Client: My target is a bacterial polymer-forming cytoskeletal protein: MKYGVDYIDGVEVPQLVITEDFVIKGEHRGTVHVESGTLTIQGELHGTLDIQKGAKVIISGEQHGTVSVASGAEVIVYGELHGTTIINCESVVIVEEGGKLAGTLKNEGQLIIRGVFGGAQSGNGKLVLEENGQIKQPIIKNGISYYKWD

My starting design is an 83-residue minibinder: DNNSIHVFLSDNYVYVIIPPGEEHYKYFKGLNYKKIKRELYKLLKKVKDKKKRKGLKEIIEEFLEELKEYLEEIRREKKRKKQ

Folding the sequences together gives this model.
Amino acid sequence: MKYGVDYIDGVEVPQLVITEDFVIKGEHRGTVHVESGTLTIQGELHGTLDIQKGAKVIISGEQHGTVSVASGAEVIVYGELHGTTIINCESVVIVEEGGKLAGTLKNEGQLIIRGVFGGAQSGNGKLVLEENGQIKQPIIKNGISYYKWD
Amino acid sequence: DNNSIHVFLSDNYVYVIIPPGEEHYKYFKGLNYKKIKRELYKLLKKVKDKKKRKGLKEIIEEFLEELKEYLEEIRREKKRKKQ
């Protein structure tokens, strides 16, 4: 087994490995490794999403958890991306109109916003607002950053 | 900050991220105050570092008070929209 297991409801579950075009239509819980091809998330993914060099992910539904975007990888968000997003150098994340990126961002590559981004950000990467792209500002109170969505 | 949290709120969920680290997040579908409180205290019990646990407890207790107020605001908003 190249990768580890997840513990879901006390049960060991092998982590999912994607090497060709694949579609998640329902709910998937657990870690997903995209080694190549294009993963399309139409439903909900709850877990870590490890996107490796040359792979592509399209999120039309929801992603909850940590997303790691390796160099040479690409993510396109039409739906919602929640949690922590790590954009490595020479990788790109595009939030299309209507899409939302909500959470903590470490950007060493490129983030293009045509929808909405809200969250803490760090890194030396590029953030580009295009068309009606927006950055939602938090309300900060006693060490708590609040991001209230409509 | 080691003792900061990020909270994402909507009418039907709460998402809490406790930096640093992805394994320190909690997603609550639905707005059940008692369940959220219970689960956050369970998370605190898993933090072994005394200093970090104390800091997180203070922040979590502040968040729980703010959450109670937020839930009351949502309840009032729903009543106004029905009228």
């Amino acid at each position: 087994m190249k990768y580890g297991v997840d513990y879901i409801d006390g049960v060991e579950v092998p982590q999912l490995v994607i090497t060709e075009d694949f579609v998640i239509k329902g709910e998937h819980r657990g870690t997903v490794h995209v080694e190549s091809g294009t993963l399309t998330i139409q439903g909900e993914l709850h877990g870590t999403l490890d996107i490796q060099k040359g792979a592509k992910v399209i999120i039309s539904g929801e992603q909850h958890g940590t997303v790691s975007v390796a160099s040479g990888a690409e993510v396109i968000v039409y739906g919602e991306l929640h949690g922590t997003t790590i954009i490595n150098c020479e990788s790109v994340v595009i939030v299309e109109e209507g899409g939302k990126l909500a959470g903590t961002l470490k950007n060493e590559g490129q983030l293009i916003i045509r929808g909405v981004f809200g969250g803490a950000q760090s890194g030396n990467g590029k953030l580009v607002l295009e068309e009606n792209g927006q950055i939602k500002q938090p309300i900060i109170k006693n060490g708590i950053s609040y991001y209230k969505w409509d | 900050d080691n003792n900061s949290i990020h909270v994402f709120l909507s009418d039907n969920y709460v998402y809490v991220i406790i930096p640093p680290g992805e394994e320190h997040y909690k997603y609550f579908k639905g707005l059940n105050y008692k369940k959220i409180k219970r689960e956050l205290y369970k998370l605190l019990k898993k933090v072994k570092d005394k200093k970090k646990r104390k800091g997180l407890k203070e922040i979590i207790e502040e968040f729980l008070e703010e959450l109670k107020e937020y839930l009351e605001e949502i309840r009032r908003e729903k009543k106004r929209k029905k009228q």

What is the site like?

Consultant: It is mostly strands, including a glycine-rich surface with several histidines and a segment from Lys141 to Asp150 bearing aromatic and charged side chains. All binding effects described here, like the structures, are computed predictions rather than laboratory measurements.

Client: Is the I17K, Y27A, K29R variant predicted to be the better binder?

Consultant: No, predicted worse. These strand mutations replace a hydrophobic side chain with a charge, remove a ring and exchange one base for another. Neither design can be placed reliably on the target, so contacts offer no explanation. The start remains the working design.

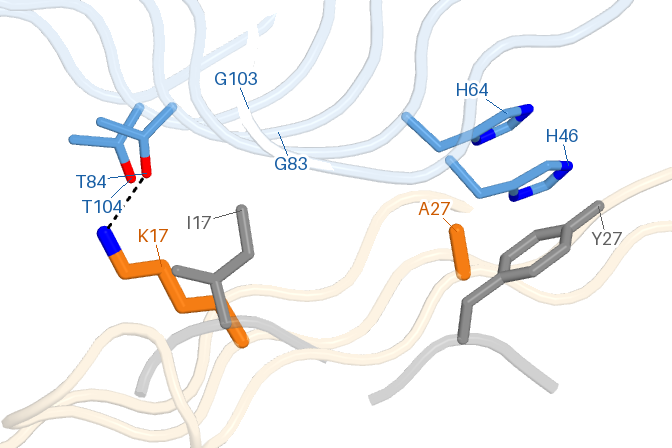
I17K and Y27A, with old side chains gray, new ones orange and target residues blue, including His46, His64 and Thr104. Here and below, any dashes link polar atoms that lie close in one sampled model; a bond that most other predictions lack is treated as absent in the text.

Client: Are I5T, E22F and F63I likely to harm binding?

Consultant: No, likely very beneficial. A well-defined pose appears, with binder loop residue Thr5 against target Ile144 and hydrogen bonded, backbone to backbone, to Ser145. Binder Ile63, in the second helix, grazes target Ile144 and Tyr146, while binder Phe22 makes no lasting contact. No mutation can be credited alone, and all three enter the working design.

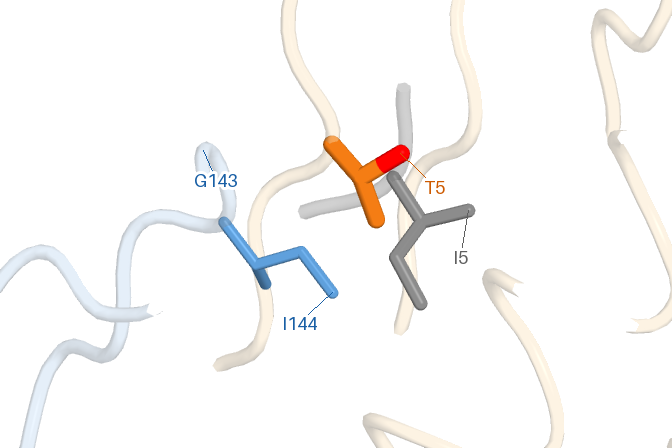
I5T beside target Gly143 and Ile144.

Client: Evaluate the effect of V7A with I74V on affinity.

Consultant: Predicted affinity falls sharply. Val7, in the binder's first strand, pairs its backbone with target Ser145 and Tyr147 and rests against Tyr146. Alanine keeps only the Tyr146 contact, perhaps because it favors a strand less. Binder helix position 74 has no stable contact either way.

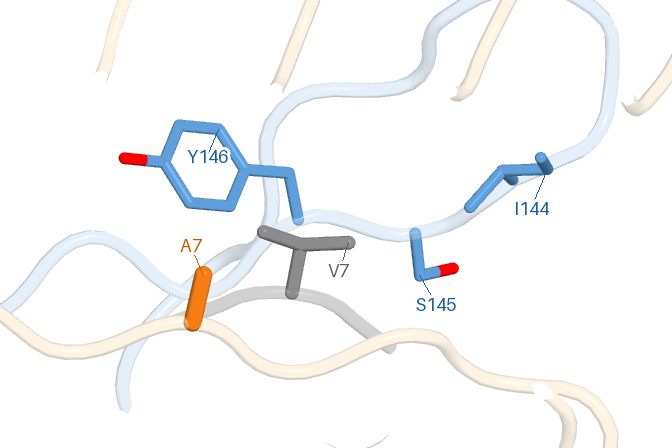
V7A beside target Ile144, Ser145 and Tyr146.

Client: Is the N2F, Y13V, I17S variant predicted to bind better?

Consultant: No, predicted worse. Phe2 in the binder's loop settles against target Thr104 and Leu105, but the second strand loses Tyr13's contact with target His82 and Ile17's with Gly103. The smaller side chains may give up more packing than the new ring supplies.

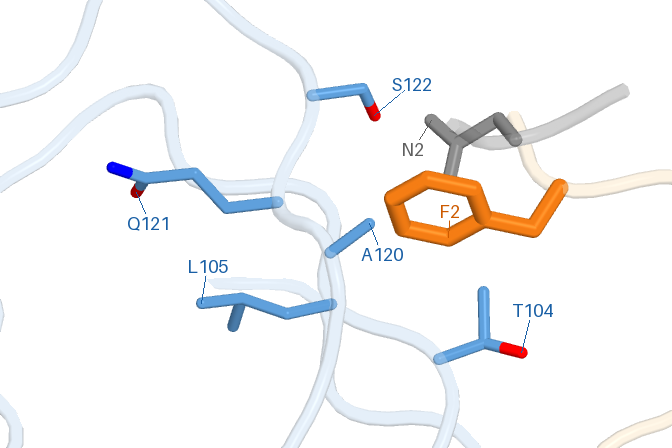
N2F near target Thr104, Leu105 and Ser122.

Client: Is Y15A with E62D likely to be harmful?

Consultant: No, binding is predicted to improve greatly. Binder Tyr15 gives up its contacts with target His82 and Gly83, while binder Tyr25 gains contact with Gly83 and a hydrogen bond to His64. In the helix, Glu62 touches target Asn142 and Ile144, whereas the shorter Asp62 makes a backbone-mediated hydrogen bond with Tyr146. Less bulk may let the binder settle differently, though the mutations' effects cannot be separated. Both join the working design.

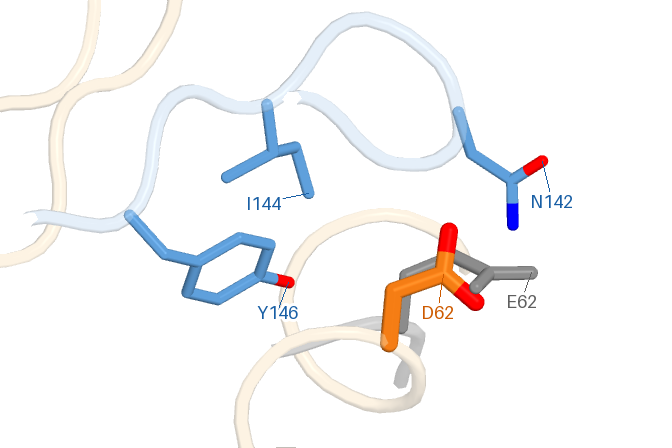
E62D beside target Asn142, Ile144 and Tyr146.

Client: How do T5L, A15Y and I60V affect affinity?

Consultant: Predicted affinity drops steeply, and no dependable pose remains. This step alters binder Thr5, which lies against target Ile144, restores the large ring at position 15 and trims Ile60, which has no regular target contact. Crowding by the ring is plausible but unproven.

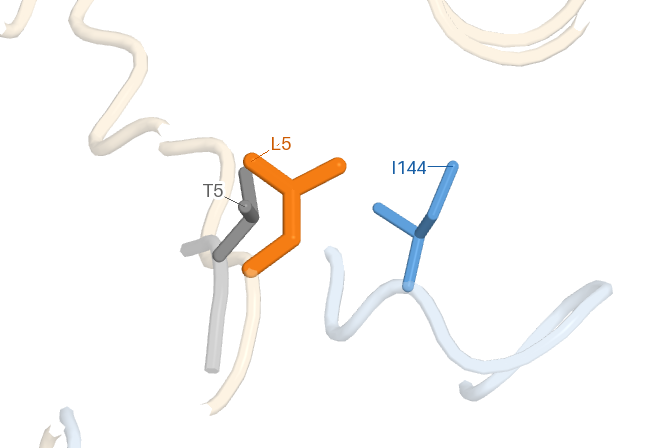
T5L beside target Ile144.

Client: Are H6N, I59V and Y70N predicted to make a better binder?

Consultant: No, predicted much worse. Binder His6 lies among target Thr104, Ala120, Ser145 and Tyr147, and asparagine retains only Tyr147. Binder Tyr70 leans on target Lys148 and hydrogen bonds to Asp150, and Asn70 does neither. Binder Val59 gains packing with target Lys141 and Tyr146, apparently too little to replace the rings.

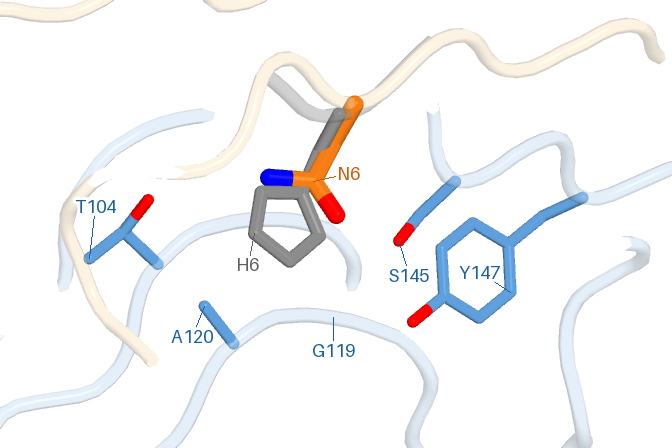
H6N among target Thr104, Ala120, Ser145 and Tyr147.

Client: Are F8P, Y27Q and Y70D likely to hurt binding?

Consultant: Yes, likely very harmful, and the pose becomes uncertain. In the working design, Phe8 covers target Ala102, Gly103, Gly119 and Tyr147, and Tyr27 meets target His46 and His64. Both rings go, along with Tyr70. Proline may also distort the first strand, and binder Asp70 could repel target Asp150.

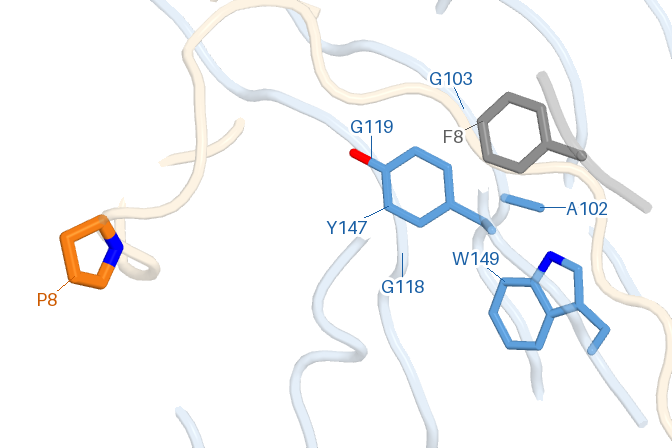
F8P, with the variant overlaid on the earlier pose, near target Ala102, Gly103, Gly119 and Tyr147.

Client: Evaluate the effect of V7M, I17Q and Y27Q.

Consultant: Computed affinity decreases greatly. Binder Met7 preserves the strand pairing, but the glutamines only brush the target, where Ile17 fits against Gly83, Gly103 and Thr104, and Tyr27 against His46 and His64. Flexible polar side chains probably cover these surfaces poorly, and new contacts elsewhere do not compensate.

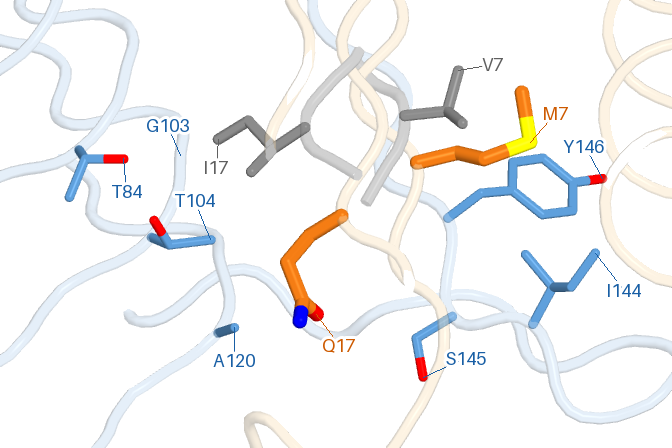
V7M and I17Q near target Gly103, Thr104, Ser145 and Tyr146.

Client: Is the Y27D, I59L, D62E variant expected to bind better?

Consultant: No, predicted far worse. It removes the binder ring lying against target His46 and His64 and alters helix positions near target Ile144 and Tyr146. With no trustworthy pose for the variant, the cause stays unresolved.

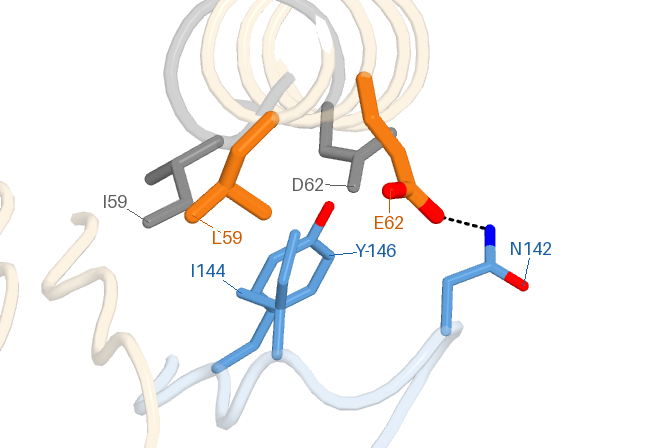
D62E and I59L beside target Asn142, Ile144 and Tyr146.

Client: Is a step with I17E, Y27R and D62E likely to be harmful?

Consultant: Yes, a large loss is predicted. Binder Arg27 forms salt bridges with target Glu62 and Glu80 but leaves the histidines, and binder Glu17 merely skims target Gly83. The binder's own Glu62 hydrogen bonds to target Asn142 instead of Tyr146. The new charge pairs seem a poor exchange for the lost packing.

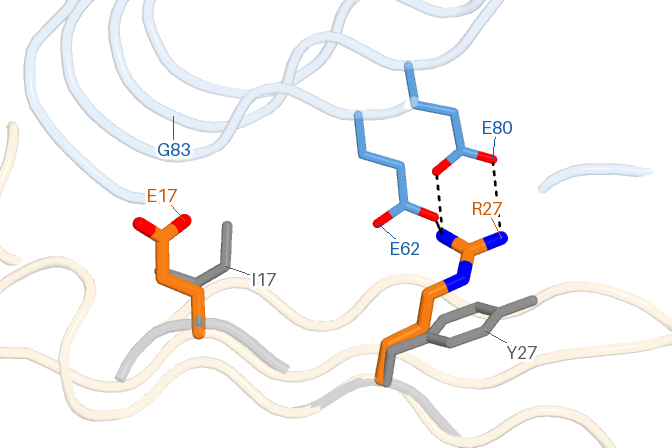
Y27R and I17E, with the old binder overlaid on the new pose, near target Glu62, Glu80 and Gly83.

Client: What do F8I and Y13W do to affinity?

Consultant: Modelled affinity falls a long way. Binder Ile8 keeps target Ala102 and Tyr147 but loses Gly103 and Gly119, while binder Trp13 retains His82. Both new side chains also reach target Trp149. Glycines leave the backbone exposed, and a flat ring may cover it better than a branched chain, although Y13W could share the blame.

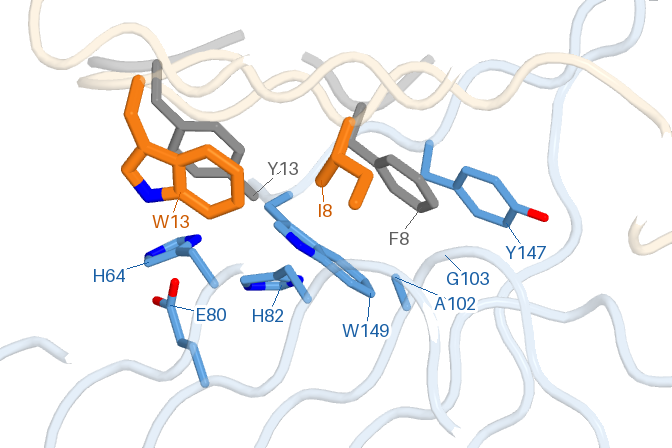
F8I and Y13W near target His82, Ala102, Tyr147 and Trp149.

Client: Is Y25F with Y70R predicted to be better?

Consultant: No, predicted much worse. Binder Phe25 still covers target His64, Gly65, His82 and Gly83, but lacks the hydroxyl that bonds to His64. Binder Arg70 loses tyrosine's hold on target Lys148 and Asp150 and only grazes Trp149. Either loss could matter, since each tyrosine combines packing with hydrogen bonding.

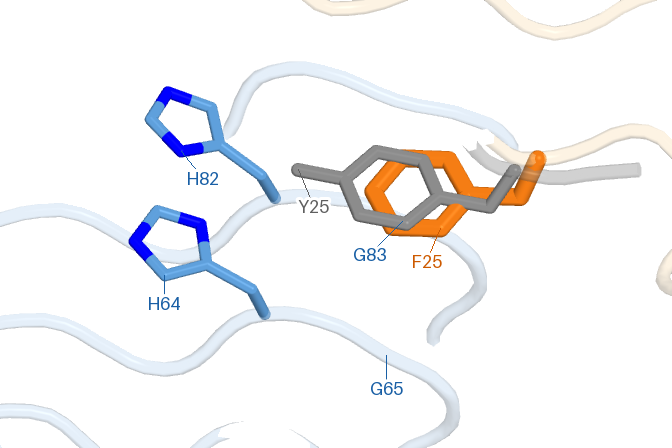
Y25F beside target His64, Gly65, His82 and Gly83.

Client: Are V7E and F8H likely to damage binding?

Consultant: Yes, likely severely, and no convincing pose emerges. The binder's first strand acquires a charge where valine meets target Tyr146, and a more polar ring where phenylalanine meets Ala102 and Tyr147. Burying those groups is probably costly.

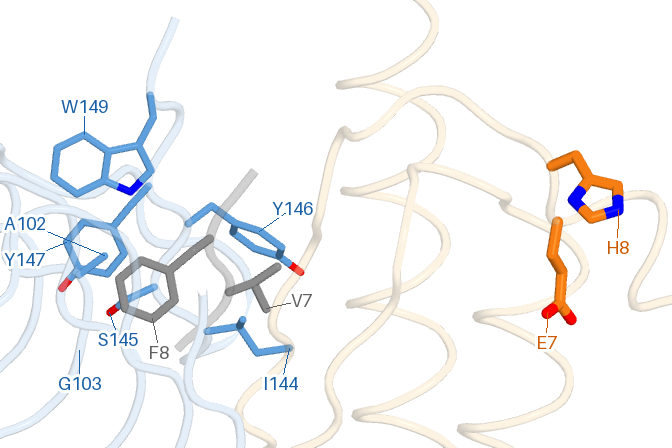
F8H and V7E, with the variant overlaid on the earlier pose, near target Ala102, Tyr146 and Tyr147.

Client: Evaluate F8L, K29E and E66N for affinity.

Consultant: Predicted affinity decreases. Binder Leu8, like isoleucine, misses target Gly103 and Gly119. Reversing binder Lys29's charge removes its salt bridge with target Glu44. Binder Asn66 hydrogen bonds to target Tyr146 but forfeits glutamate's salt bridges with Lys141 and Lys148. Lost coverage and lost charge pairing may both contribute.

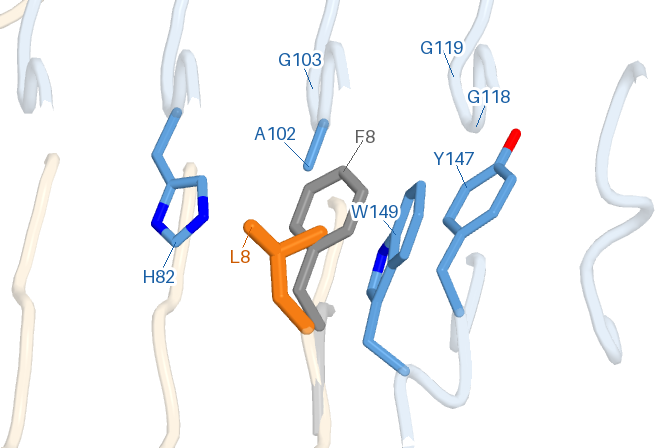
F8L near target Ala102, Gly103, Gly119 and Tyr147.

Client: Is the T5I, Y27R variant predicted to be the better binder?

Consultant: No, predicted far worse. Binder Ile5 keeps threonine's contacts with target Ile144 and Ser145. Binder Arg27 again trades the histidines for target Glu62 and Glu80, while binder Asn2 loses its hydrogen bonds to Leu105 and Ser122, and His6 loses Thr104. This suggests an unfavorable shift across the interface.

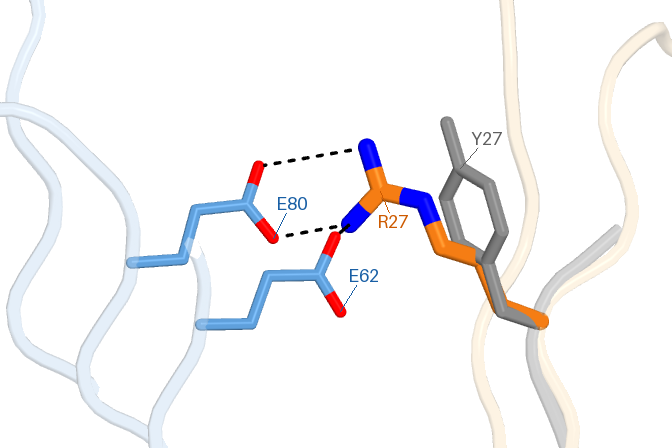
Y27R, with the old binder overlaid on the new pose, beside target Glu62 and Glu80.

Client: Are T5I, P20A and D62E likely to be harmful?

Consultant: Yes, likely harmful. Binder Ile5 again preserves the local contacts, and loop position 20 has no persistent contact either way. Binder Glu62 meets target Asn142 and Ile144 in place of Tyr146. Binder Asn2, His6 and Ile17 lose target Leu105, Thr104 and Gly83 respectively, which may explain the decline without identifying the mutation responsible.

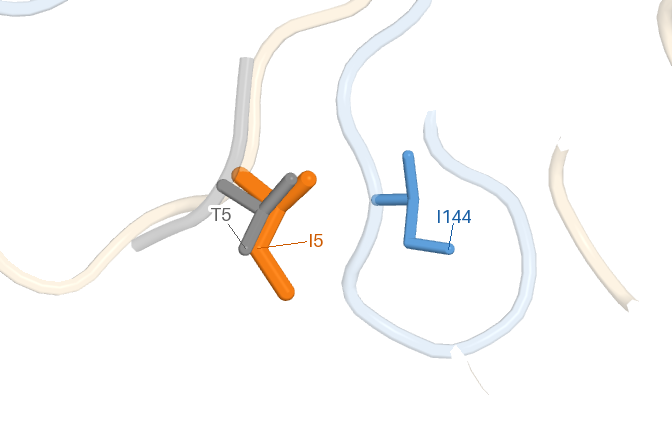
T5I beside target Ile144.

Client: Which design comes out best overall?

Consultant: The working design carrying I5T, Y15A, E22F, E62D and F63I, predicted to bind far better than the start: DNNSTHVFLSDNYVAVIIPPGFEHYKYFKGLNYKKIKRELYKLLKKVKDKKKRKGLKEIIEDILEELKEYLEEIRREKKRKKQ

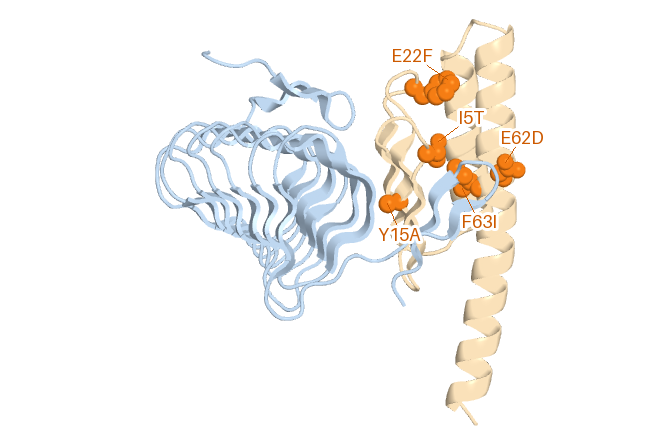
The whole final complex, with the target pale blue, the binder pale orange and side chains that differ from the start as orange spheres.

Client: What does this target want from a binder?

Consultant: The predictions favor backbone pairing of binder Thr5, Val7 and Leu9 with target Ser145, Tyr147 and Trp149. Alongside, they favor rings at binder His6 and Phe8 and a hydrophobic Ile17 over the surface around target Gly103 and Thr104, with binder Tyr13, Tyr25 and Tyr27 against the target's histidines. The short Ala15 and Asp62 are favored as a pair.

Around that core, binder Asn2 hydrogen bonds to target Leu105 and Ser122, Lys29 pairs with target Glu44, and Tyr70 reaches target Lys148 and Asp150. The helix's Glu66, Glu69 and Glu73 complement target Lys141 and Lys148.

The predictions disfavor proline or charge at binder positions 7 and 8, polar replacements for Ile17, and giving up the rings at 6, 8, 27 or 70, even for new salt bridges. Because every step combines mutations, these preferences for individual positions remain inferences.